# Antibody Fv design against a Photobacterium EF-hand domain-containing protein

Target sequence: MAIYHDKFIEAKVVQQGKVSSGDIMGAFPLDLKRANEILKFYSVKNTGSIEYSDIEHLYKQTDSFRPLYHNCDPDEVIKAIGLLFK

Starting Fv, numbered sequentially along each chain: VH: EVQLVESGGDLVKPGGSLKLSCAASGFTFSNSYMSWVRQTPDKRLEWVATIYFGDDFIYYPDTVKGRFTISRDNAKNTLYLQMSSLKSEDTAMYYCTRIGDGGDVVTHAMDYWGQGTSVTVSS VL: NIMMTQSPSSLAVSAGEKVTMNCKSSQSYPPEVLFLIILAWYQQKPGQSPKLLIYWVSNRYSGVPDRFTGSGSGTDFTLTISSVQTEDLAVYYCHQEDKYGLMTFGGGTKLEIK

Predicted structure:
Amino acid sequence: MAIYHDKFIEAKVVQQGKVSSGDIMGAFPLDLKRANEILKFYSVKNTGSIEYSDIEHLYKQTDSFRPLYHNCDPDEVIKAIGLLFK
Amino acid sequence: EVQLVESGGDLVKPGGSLKLSCAASGFTFSNSYMSWVRQTPDKRLEWVATIYFGDDFIYYPDTVKGRFTISRDNAKNTLYLQMSSLKSEDTAMYYCTRIGDGGDVVTHAMDYWGQGTSVTVSS
Amino acid sequence: NIMMTQSPSSLAVSAGEKVTMNCKSSQSYPPEVLFLIILAWYQQKPGQSPKLLIYWVSNRYSGVPDRFTGSGSGTDFTLTISSVQTEDLAVYYCHQEDKYGLMTFGGGTKLEIK
């Protein structure tokens, strides 16, 4: 379960330079509290790769971003997660 | 060196309760996903519980849901399994495991196992 | 609930022989999601705790000899030992996690050396 959240976060960050709780809730059957926890846990586990923007209320890619998962095409990950969870 | 040491296994009667502990060392416990797996006398492996972080994102199979509670104390680097309403089917060796989800290689598999603690539920 | 069926339940071979054992999942996935399948193999030698051999279907864990190969797709997964050594005497378990975080082990394959 948690690995799919992490792969999705990385795919969104690589595609659009950012990821929000709205992105998480759109892909997974999770409430806002749990979506925020998932993002926070990823940011701690992959320290320095994303950081929260108080202005935009989302996480943004930093210049230090390093994905935890290699050789993952973001479009394929997002499509596969969409099929797996709906 | 990663070490996981289980304790608290005992002989108990059906309907009884027991709390297992797992002392962890050699890794950042608070950032780690942890699990309990049991091995029954017929050598089958059965997953029992997983805890990713704190009280949120805890998972159980239907066989133990409502009877077993996984928890952790990050200040003590200790994983727990509170078992209640014990049945003869709960007789097993209980292993503490780590789910490898950190570092350079994310295995998302049980990359370290303790030696186990034995639980026997018998009249 | 995913069911994992391992075969054979046991086998005996001579050192140096090739061994293949199988794990079949009751869960079928479309081809587009196969790269997300969480499937692992564990080795348990007599008197020991299980040890991770293979993760993500085909990746050898650190320190695992290259004679161990995992493969598979769809519902059918294999563990192959290209040239069995005497120290490979063990029970081998496959393991899968589903999208709900529920985990299931196969029943195991006991490997004996003649």

All structures and outcomes here come from comparing computed models, and none is measured.

## The VL loops and the VH contacts near target Ala2

Is there any binding benefit from changing VL leucine 36 to isoleucine and VL glycine 101 to methionine?

Prediction: None; the pair is a major liability. Leu36 in CDR-L1 lies against target Tyr4, Lys7 and Ala80, while Gly101 in CDR-L3 grazes target Met1. Branching near the backbone or added bulk may spoil the fit, but the candidate cannot be placed reliably.

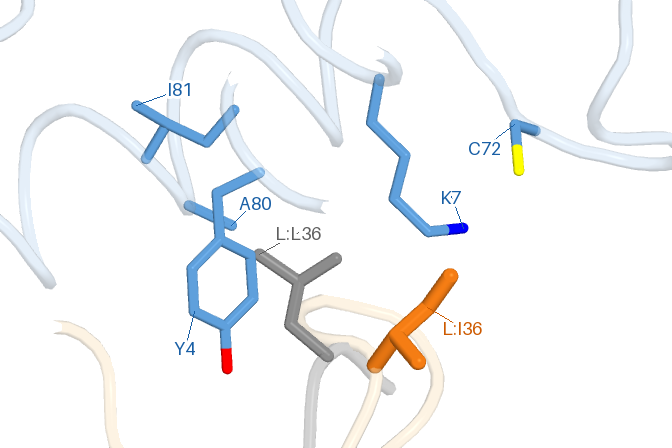
VL leucine 36 to isoleucine is overlaid on the earlier pose near target Tyr4, Lys7 and Ala80, with the old side chain gray, the new one orange and the target blue. These views use one predicted model apiece and draw its polar contacts as dashes; the text follows the consensus of the predictions, so the two can differ.

Would a candidate changing VH tyrosine 33 to phenylalanine and VL phenylalanine 35 to serine be preferred over the incumbent?

Prediction: No, the incumbent binds better. Without its hydroxyl, VH residue 33 in CDR-H1 still touches target Ala2 but loses its hydrogen bond to Lys45. VL Ser35 trades ring contacts with target Glu76, Val77 and Ala80 for a backbone hydrogen bond to Lys7.

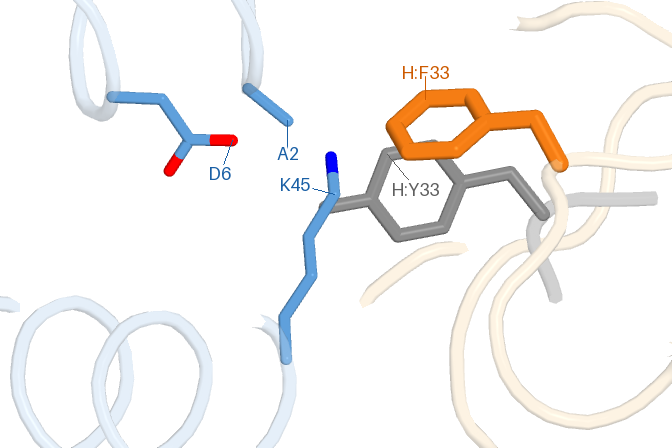
VH tyrosine 33 to phenylalanine is shown with target Ala2, Asp6 and Lys45.

Does changing VH tyrosine 33 to asparagine and VH phenylalanine 53 to histidine weaken binding?

Prediction: No, binding looks about the same. Asn33 has no lasting target contact, and His53 in CDR-H2 leaves target Phe41 and only brushes Lys45. The contacts do not explain why these losses are tolerated.

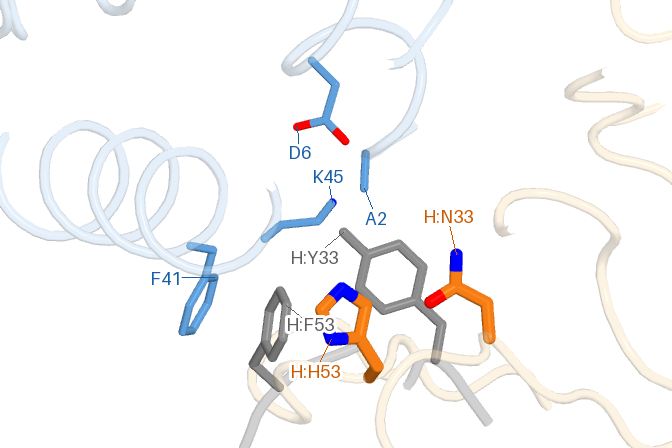
VH tyrosine 33 to asparagine and phenylalanine 53 to histidine appear with target Ala2, Phe41 and Lys45.

Does a candidate changing VL isoleucine 38 and VL lysine 99 both to tryptophan bind more strongly?

Prediction: No, it appears to bind much more weakly. Ile38 in CDR-L1 rests on target Ile3 and Tyr4, while Lys99 in CDR-L3 meets Leu84 and Phe85 and hydrogen-bonds to the Leu84 backbone. The large rings may not fit, though no dependable pose emerges.

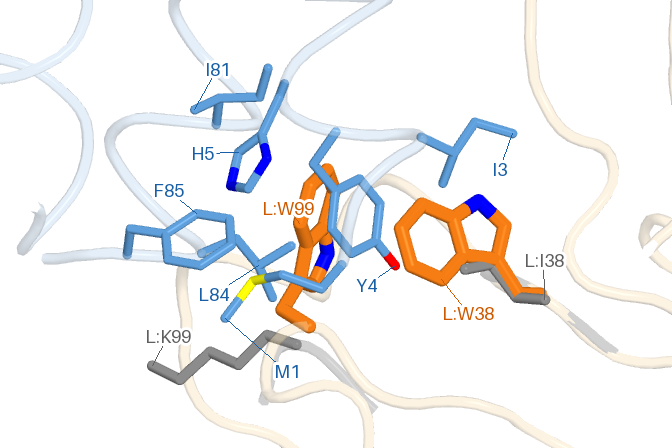
VL isoleucine 38 and lysine 99 to tryptophan are overlaid on the earlier pose near target Ile3, Tyr4, Leu84 and Phe85.

With VH tyrosine 33 changed to alanine and VH histidine 108 to tyrosine, does binding retain, exceed or fall short of the incumbent's level?

Prediction: It falls short. Tyr108 in CDR-H3 keeps target Ile3, reaches Ala2 and hydrogen-bonds to Asp6, Lys45 and Tyr69, while Ala33 lets go of the target. Extra hydrogen bonds do not guarantee a gain.

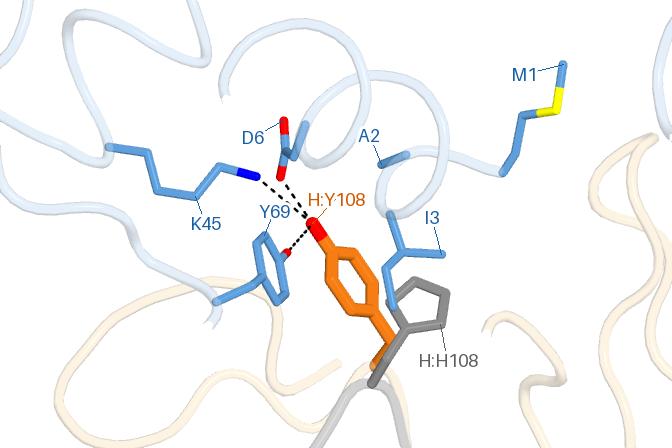
VH histidine 108 to tyrosine is shown among target Ile3, Asp6, Lys45 and Tyr69.

## CDR-H3 and the target's C-terminal helix

True or false: changing VH valine 105 to proline and VL lysine 99 to histidine makes a weaker binder.

Prediction: False, it becomes stronger, and this candidate is the new incumbent. His99 gives up the hydrogen bond but adds target Tyr4 to Leu84 and Phe85, so a compact ring may suit this aromatic patch. VH residue 105 makes no persistent contact either way, although proline could stiffen CDR-H3.

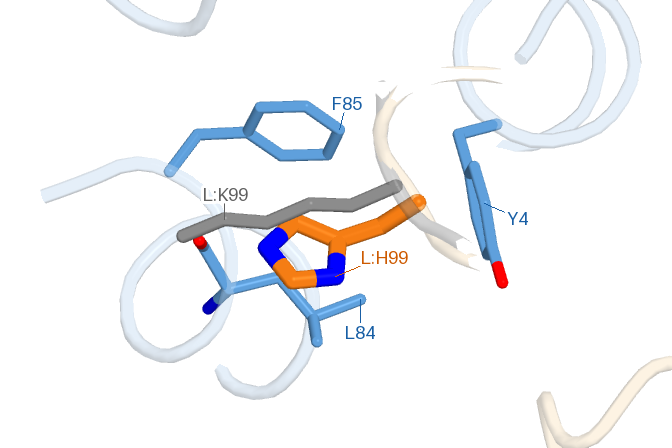
VL lysine 99 to histidine is shown beside target Tyr4, Leu84 and Phe85.

Is anything gained by changing VH aspartate 56 to glycine, VH valine 106 to isoleucine and VL tyrosine 29 to arginine?

Prediction: No, they are a serious liability together. Gly56 in CDR-H2 forfeits salt bridges to target Lys33 and Arg34, and VL Arg29 in CDR-L1 nearly loses target Leu84. VH Ile106 keeps target Leu68 and Tyr69, so the other changes are likelier causes.

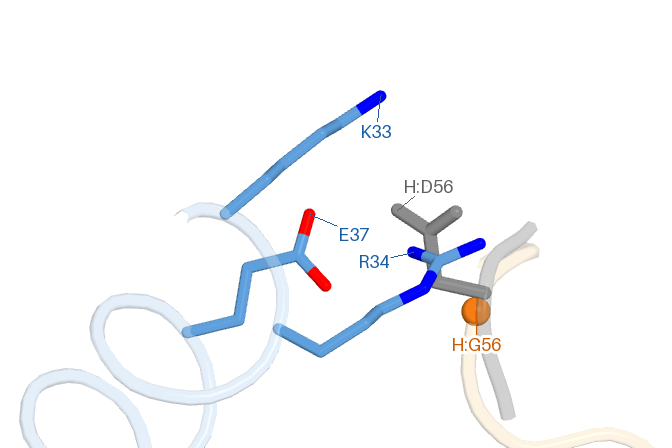
VH aspartate 56 to glycine is shown with target Lys33, Arg34 and Glu37.

Would changing VH phenylalanine 53 to leucine, VL valine 33 to tyrosine and VL glycine 101 to methionine give the preferred candidate?

Prediction: No, the incumbent binds far better. Its VH Phe53 covers target Ile38 and Phe41, and its VL Val33 in CDR-L1 sits against Ala80, Leu83 and Leu84. Tyrosine may crowd that helix, but the pose is uncertain, and Met101 is again a suspect.

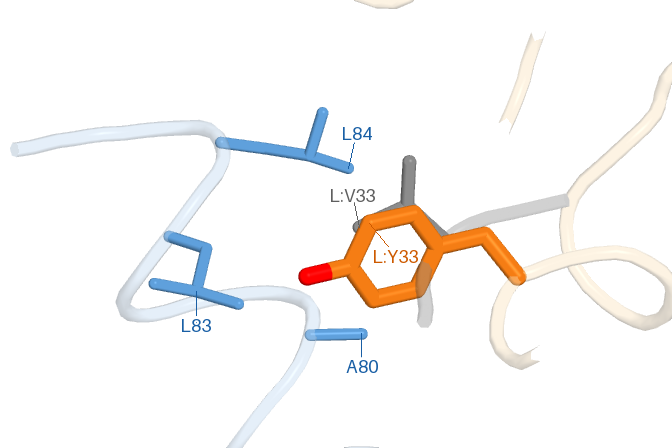
VL valine 33 to tyrosine is shown with target Ala80, Leu83 and Leu84.

Does changing VH histidine 108 to lysine and VL valine 33 to threonine weaken binding?

Prediction: Yes, greatly. No trustworthy pose results. The changes put a positive charge where His108 meets target Ile3 and a hydroxyl where Val33 meets the nonpolar helix face, and either could be costly.

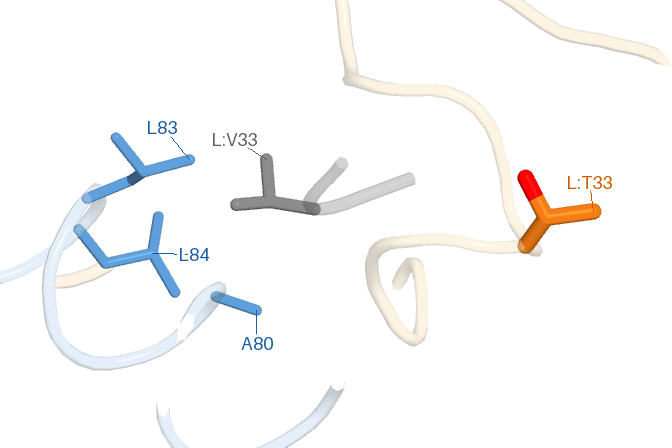
VL valine 33 to threonine is overlaid on the earlier pose near target Ala80, Leu83 and Leu84.

Is binding stronger after changing VH aspartate 104 to arginine, VL valine 33 to aspartate and VL phenylalanine 35 to tryptophan?

Prediction: No, it appears much weaker. The incumbent's Asp104 hydrogen-bonds to target His70, and its Phe35 lies along Glu76, Val77 and Ala80. The candidate's placement is unresolved, but every replacement of VL Val33 has accompanied a large loss, suggesting that a small hydrophobic residue suits it.

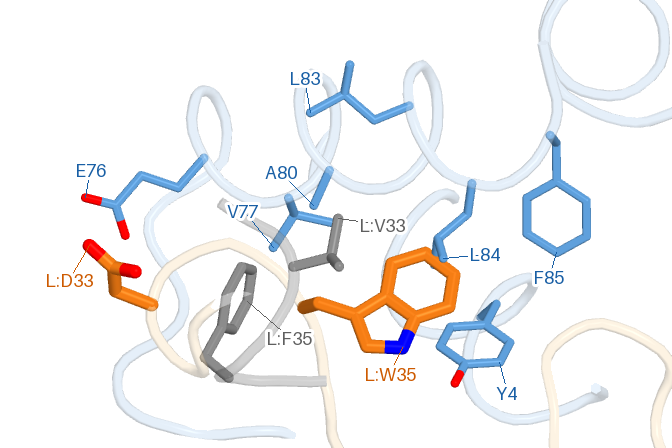
VL valine 33 to aspartate and phenylalanine 35 to tryptophan are overlaid on the earlier pose near target Val77, Ala80 and Leu83.

## CDR-H2 and VL position 36

Does changing VH phenylalanine 53 to methionine, VH aspartate 56 to serine and VL leucine 36 to phenylalanine retain, exceed or fall short of the incumbent's binding?

Prediction: It exceeds it, and all three changes carry forward. Phe36 keeps target Tyr4 and Lys7 and adds Ile3, Val77, Ala80, Ile81 and Leu84, spanning both terminal helices. Flexible Met53 lies along target Phe41, Val44 and Lys45. Ser56 loses the salt bridges but hydrogen-bonds to target Arg34 and Glu37, removing a like-charge pairing with the latter. Each could contribute.

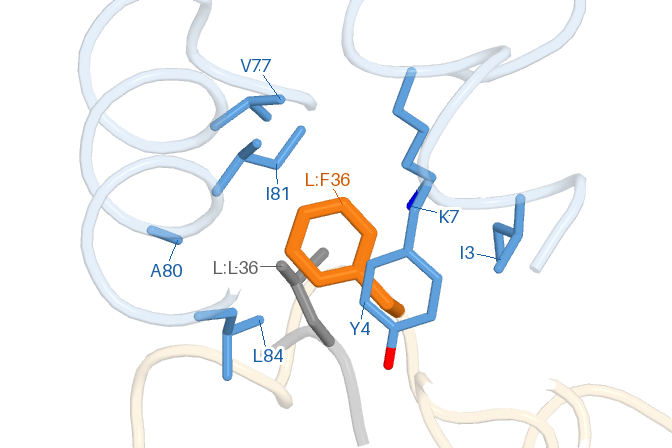
VL leucine 36 to phenylalanine is shown among target Ile3, Tyr4, Val77, Ile81 and Leu84.

True or false: changing VH tyrosine 33 to arginine, VH tyrosine 52 to tryptophan and VL isoleucine 38 to glutamine weakens binding.

Prediction: True, and severely. Tyr33 hydrogen-bonds to target Lys45, Tyr52 in CDR-H2 bonds to the Ala2 backbone, and Ile38 touches Ile3. Arginine may repel Lys45 and tryptophan lacks the hydroxyl, though the model is too uncertain to show either effect.

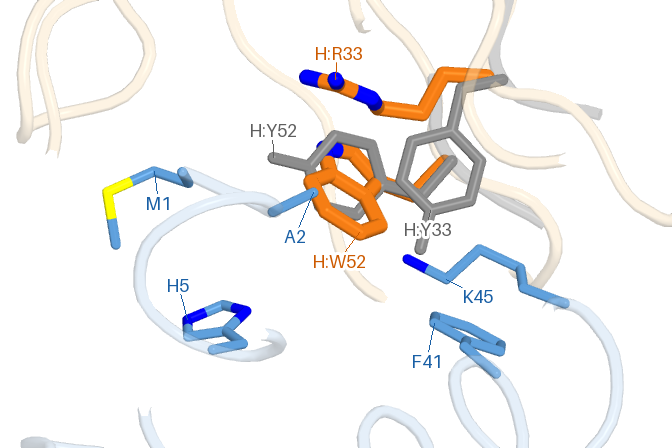
VH tyrosine 33 to arginine and tyrosine 52 to tryptophan are overlaid on the earlier pose near target Ala2, Phe41 and Lys45.

Does binding benefit from changing VH phenylalanine 57 to glutamine and VH glycine 102 to glutamate?

Prediction: No, it suffers badly. Phe57 in CDR-H2 nestles among target His5, Leu30, Arg34, Ile38 and Phe41, whereas polar Gln57 keeps only Arg34 and Phe41. Gly102 in CDR-H3 skims target Lys45, yet Glu102 forms no salt bridge. Lost hydrophobic contact is a plausible cause.

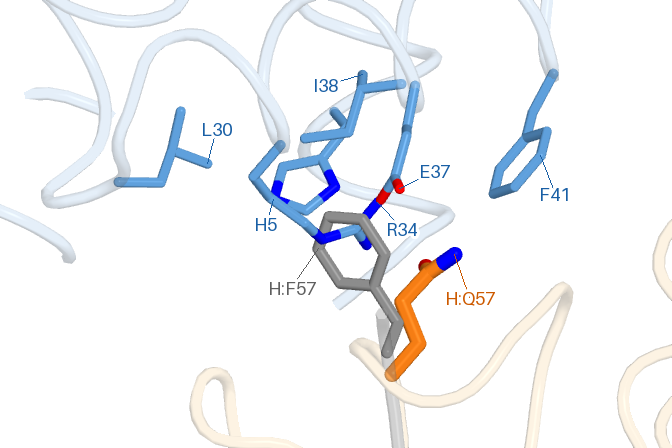
VH phenylalanine 57 to glutamine is shown with target Leu30, Arg34, Ile38 and Phe41.

Is a candidate changing VH tyrosine 33 to asparagine, VH serine 56 to leucine and VL phenylalanine 36 to lysine preferable to the incumbent?

Prediction: No, the incumbent binds much better. The candidate finds no convincing pose. Asn33 was tolerated earlier, so suspicion falls on Leu56, whose side chain cannot hydrogen-bond to target Glu37, and on Lys36, which brings charge into a largely hydrophobic site.

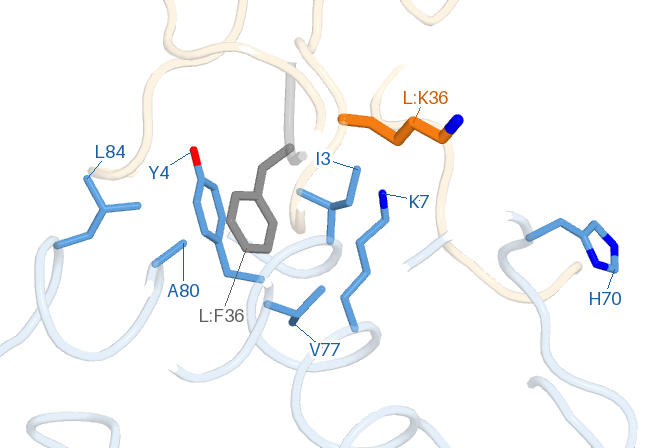
VL phenylalanine 36 to lysine is overlaid on the earlier pose near target Ile3, Tyr4, Val77 and Leu84.

## The surface around target Lys45 and Tyr69

Does changing VH aspartate 101 to serine and VH histidine 108 to aspartate weaken binding?

Prediction: No, it strengthens it, giving a new incumbent. Ser101 in CDR-H3 sacrifices a salt bridge to target Lys45 but removes a negative charge near Asp6. Asp108 loses target Ala2 while keeping Ile3 and the hydrogen bond to Tyr69. Relieved repulsion may help, though neither change is tested alone.

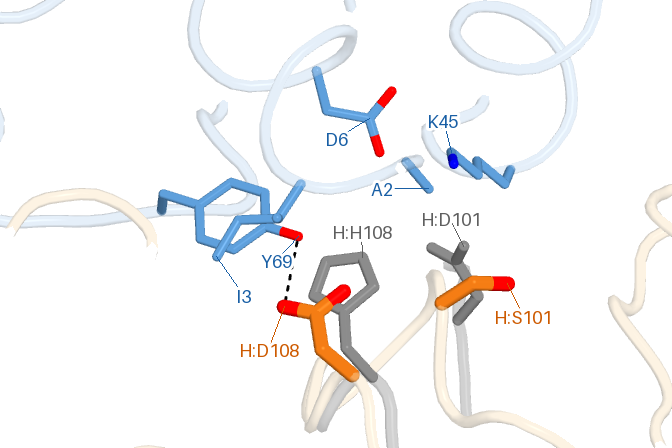
VH aspartate 101 to serine and histidine 108 to aspartate appear with target Ile3, Asp6, Lys45 and Tyr69.

Does changing VH methionine 53 to leucine, VH phenylalanine 57 to tyrosine and VL phenylalanine 36 to methionine make a stronger binder?

Prediction: No, it appears far weaker. Leu53 keeps only target Phe41, Tyr57 keeps only Arg34, and Met36 loses Ile3, Val77 and Leu84. Even conservative changes seem to loosen these snug sites.

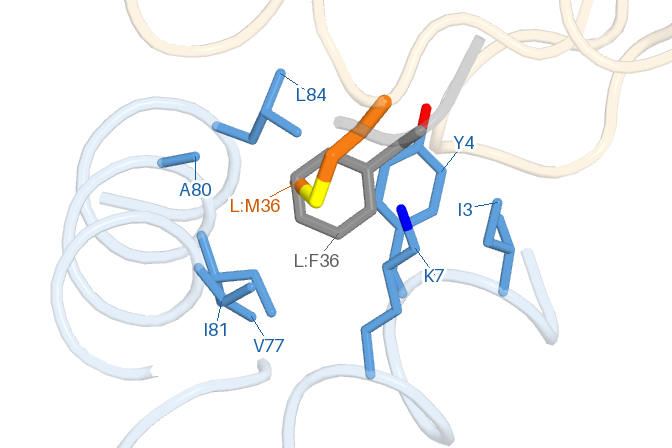
VL phenylalanine 36 to methionine is shown among target Ile3, Tyr4, Ala80 and Leu84.

After changing VH serine 101 to aspartate and VH aspartate 108 to tyrosine, does binding retain, exceed or fall short of the incumbent's level?

Prediction: It falls far short. Tyr108 again hydrogen-bonds to target Asp6, Lys45 and Tyr69. Asp101 touches target Phe41 and forms a backbone hydrogen bond with Lys45, while VH Met53 loses Lys45. These contacts do not account for so large a drop.

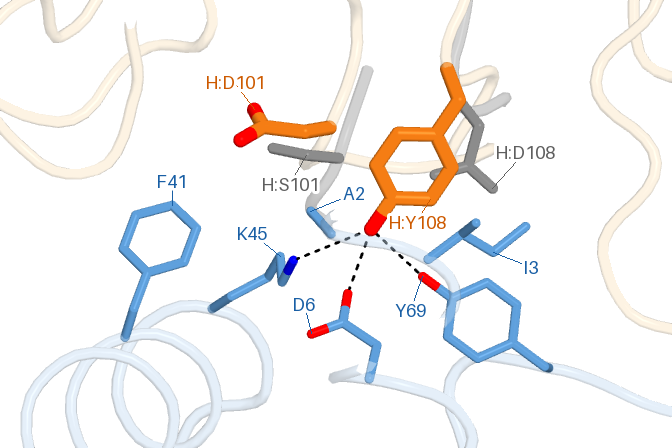
VH serine 101 to aspartate and aspartate 108 to tyrosine appear with target Asp6, Phe41, Lys45 and Tyr69.

## What this target wants

The best design carries VH Met53, Ser56, Ser101, Pro105 and Asp108 with VL Phe36 and His99. It has a confidently modelled interface and is predicted to bind far better than the start.

Its sequence: VH: EVQLVESGGDLVKPGGSLKLSCAASGFTFSNSYMSWVRQTPDKRLEWVATIYMGDSFIYYPDTVKGRFTISRDNAKNTLYLQMSSLKSEDTAMYYCTRIGSGGDPVTDAMDYWGQGTSVTVSS VL: NIMMTQSPSSLAVSAGEKVTMNCKSSQSYPPEVLFFIILAWYQQKPGQSPKLLIYWVSNRYSGVPDRFTGSGSGTDFTLTISSVQTEDLAVYYCHQEDHYGLMTFGGGTKLEIK

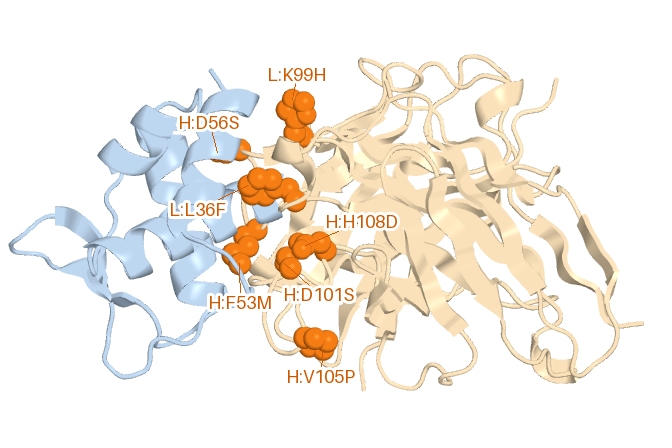
The final complex shows the target in pale blue, the binder in pale orange and the changed side chains as orange spheres.

The predictions favor hydrophobic contact on two surfaces. Across the target's terminal helices, they prefer phenylalanine at VL 36, a compact ring at VL 99 and the original VL Val33 and Ile38. Around target Ile38 and Phe41, they prefer VH Phe57 and Met53. Polar links come from tyrosines at VH 33 and 52, although the former can be spared in one pairing, and from VH Ser56 and Asp108. Small neutral residues at VH 56 and 101 appear to suit the mixed charges near target Glu37 and Asp6, though glycine at 56 accompanies a loss.

Since changes always come in groups, the cautions are inferences too: avoid polar or charged groups at the hydrophobic anchors, tryptophan at close contacts, methionine at VL 101, and tyrosine at VH 108 despite its added hydrogen bonds.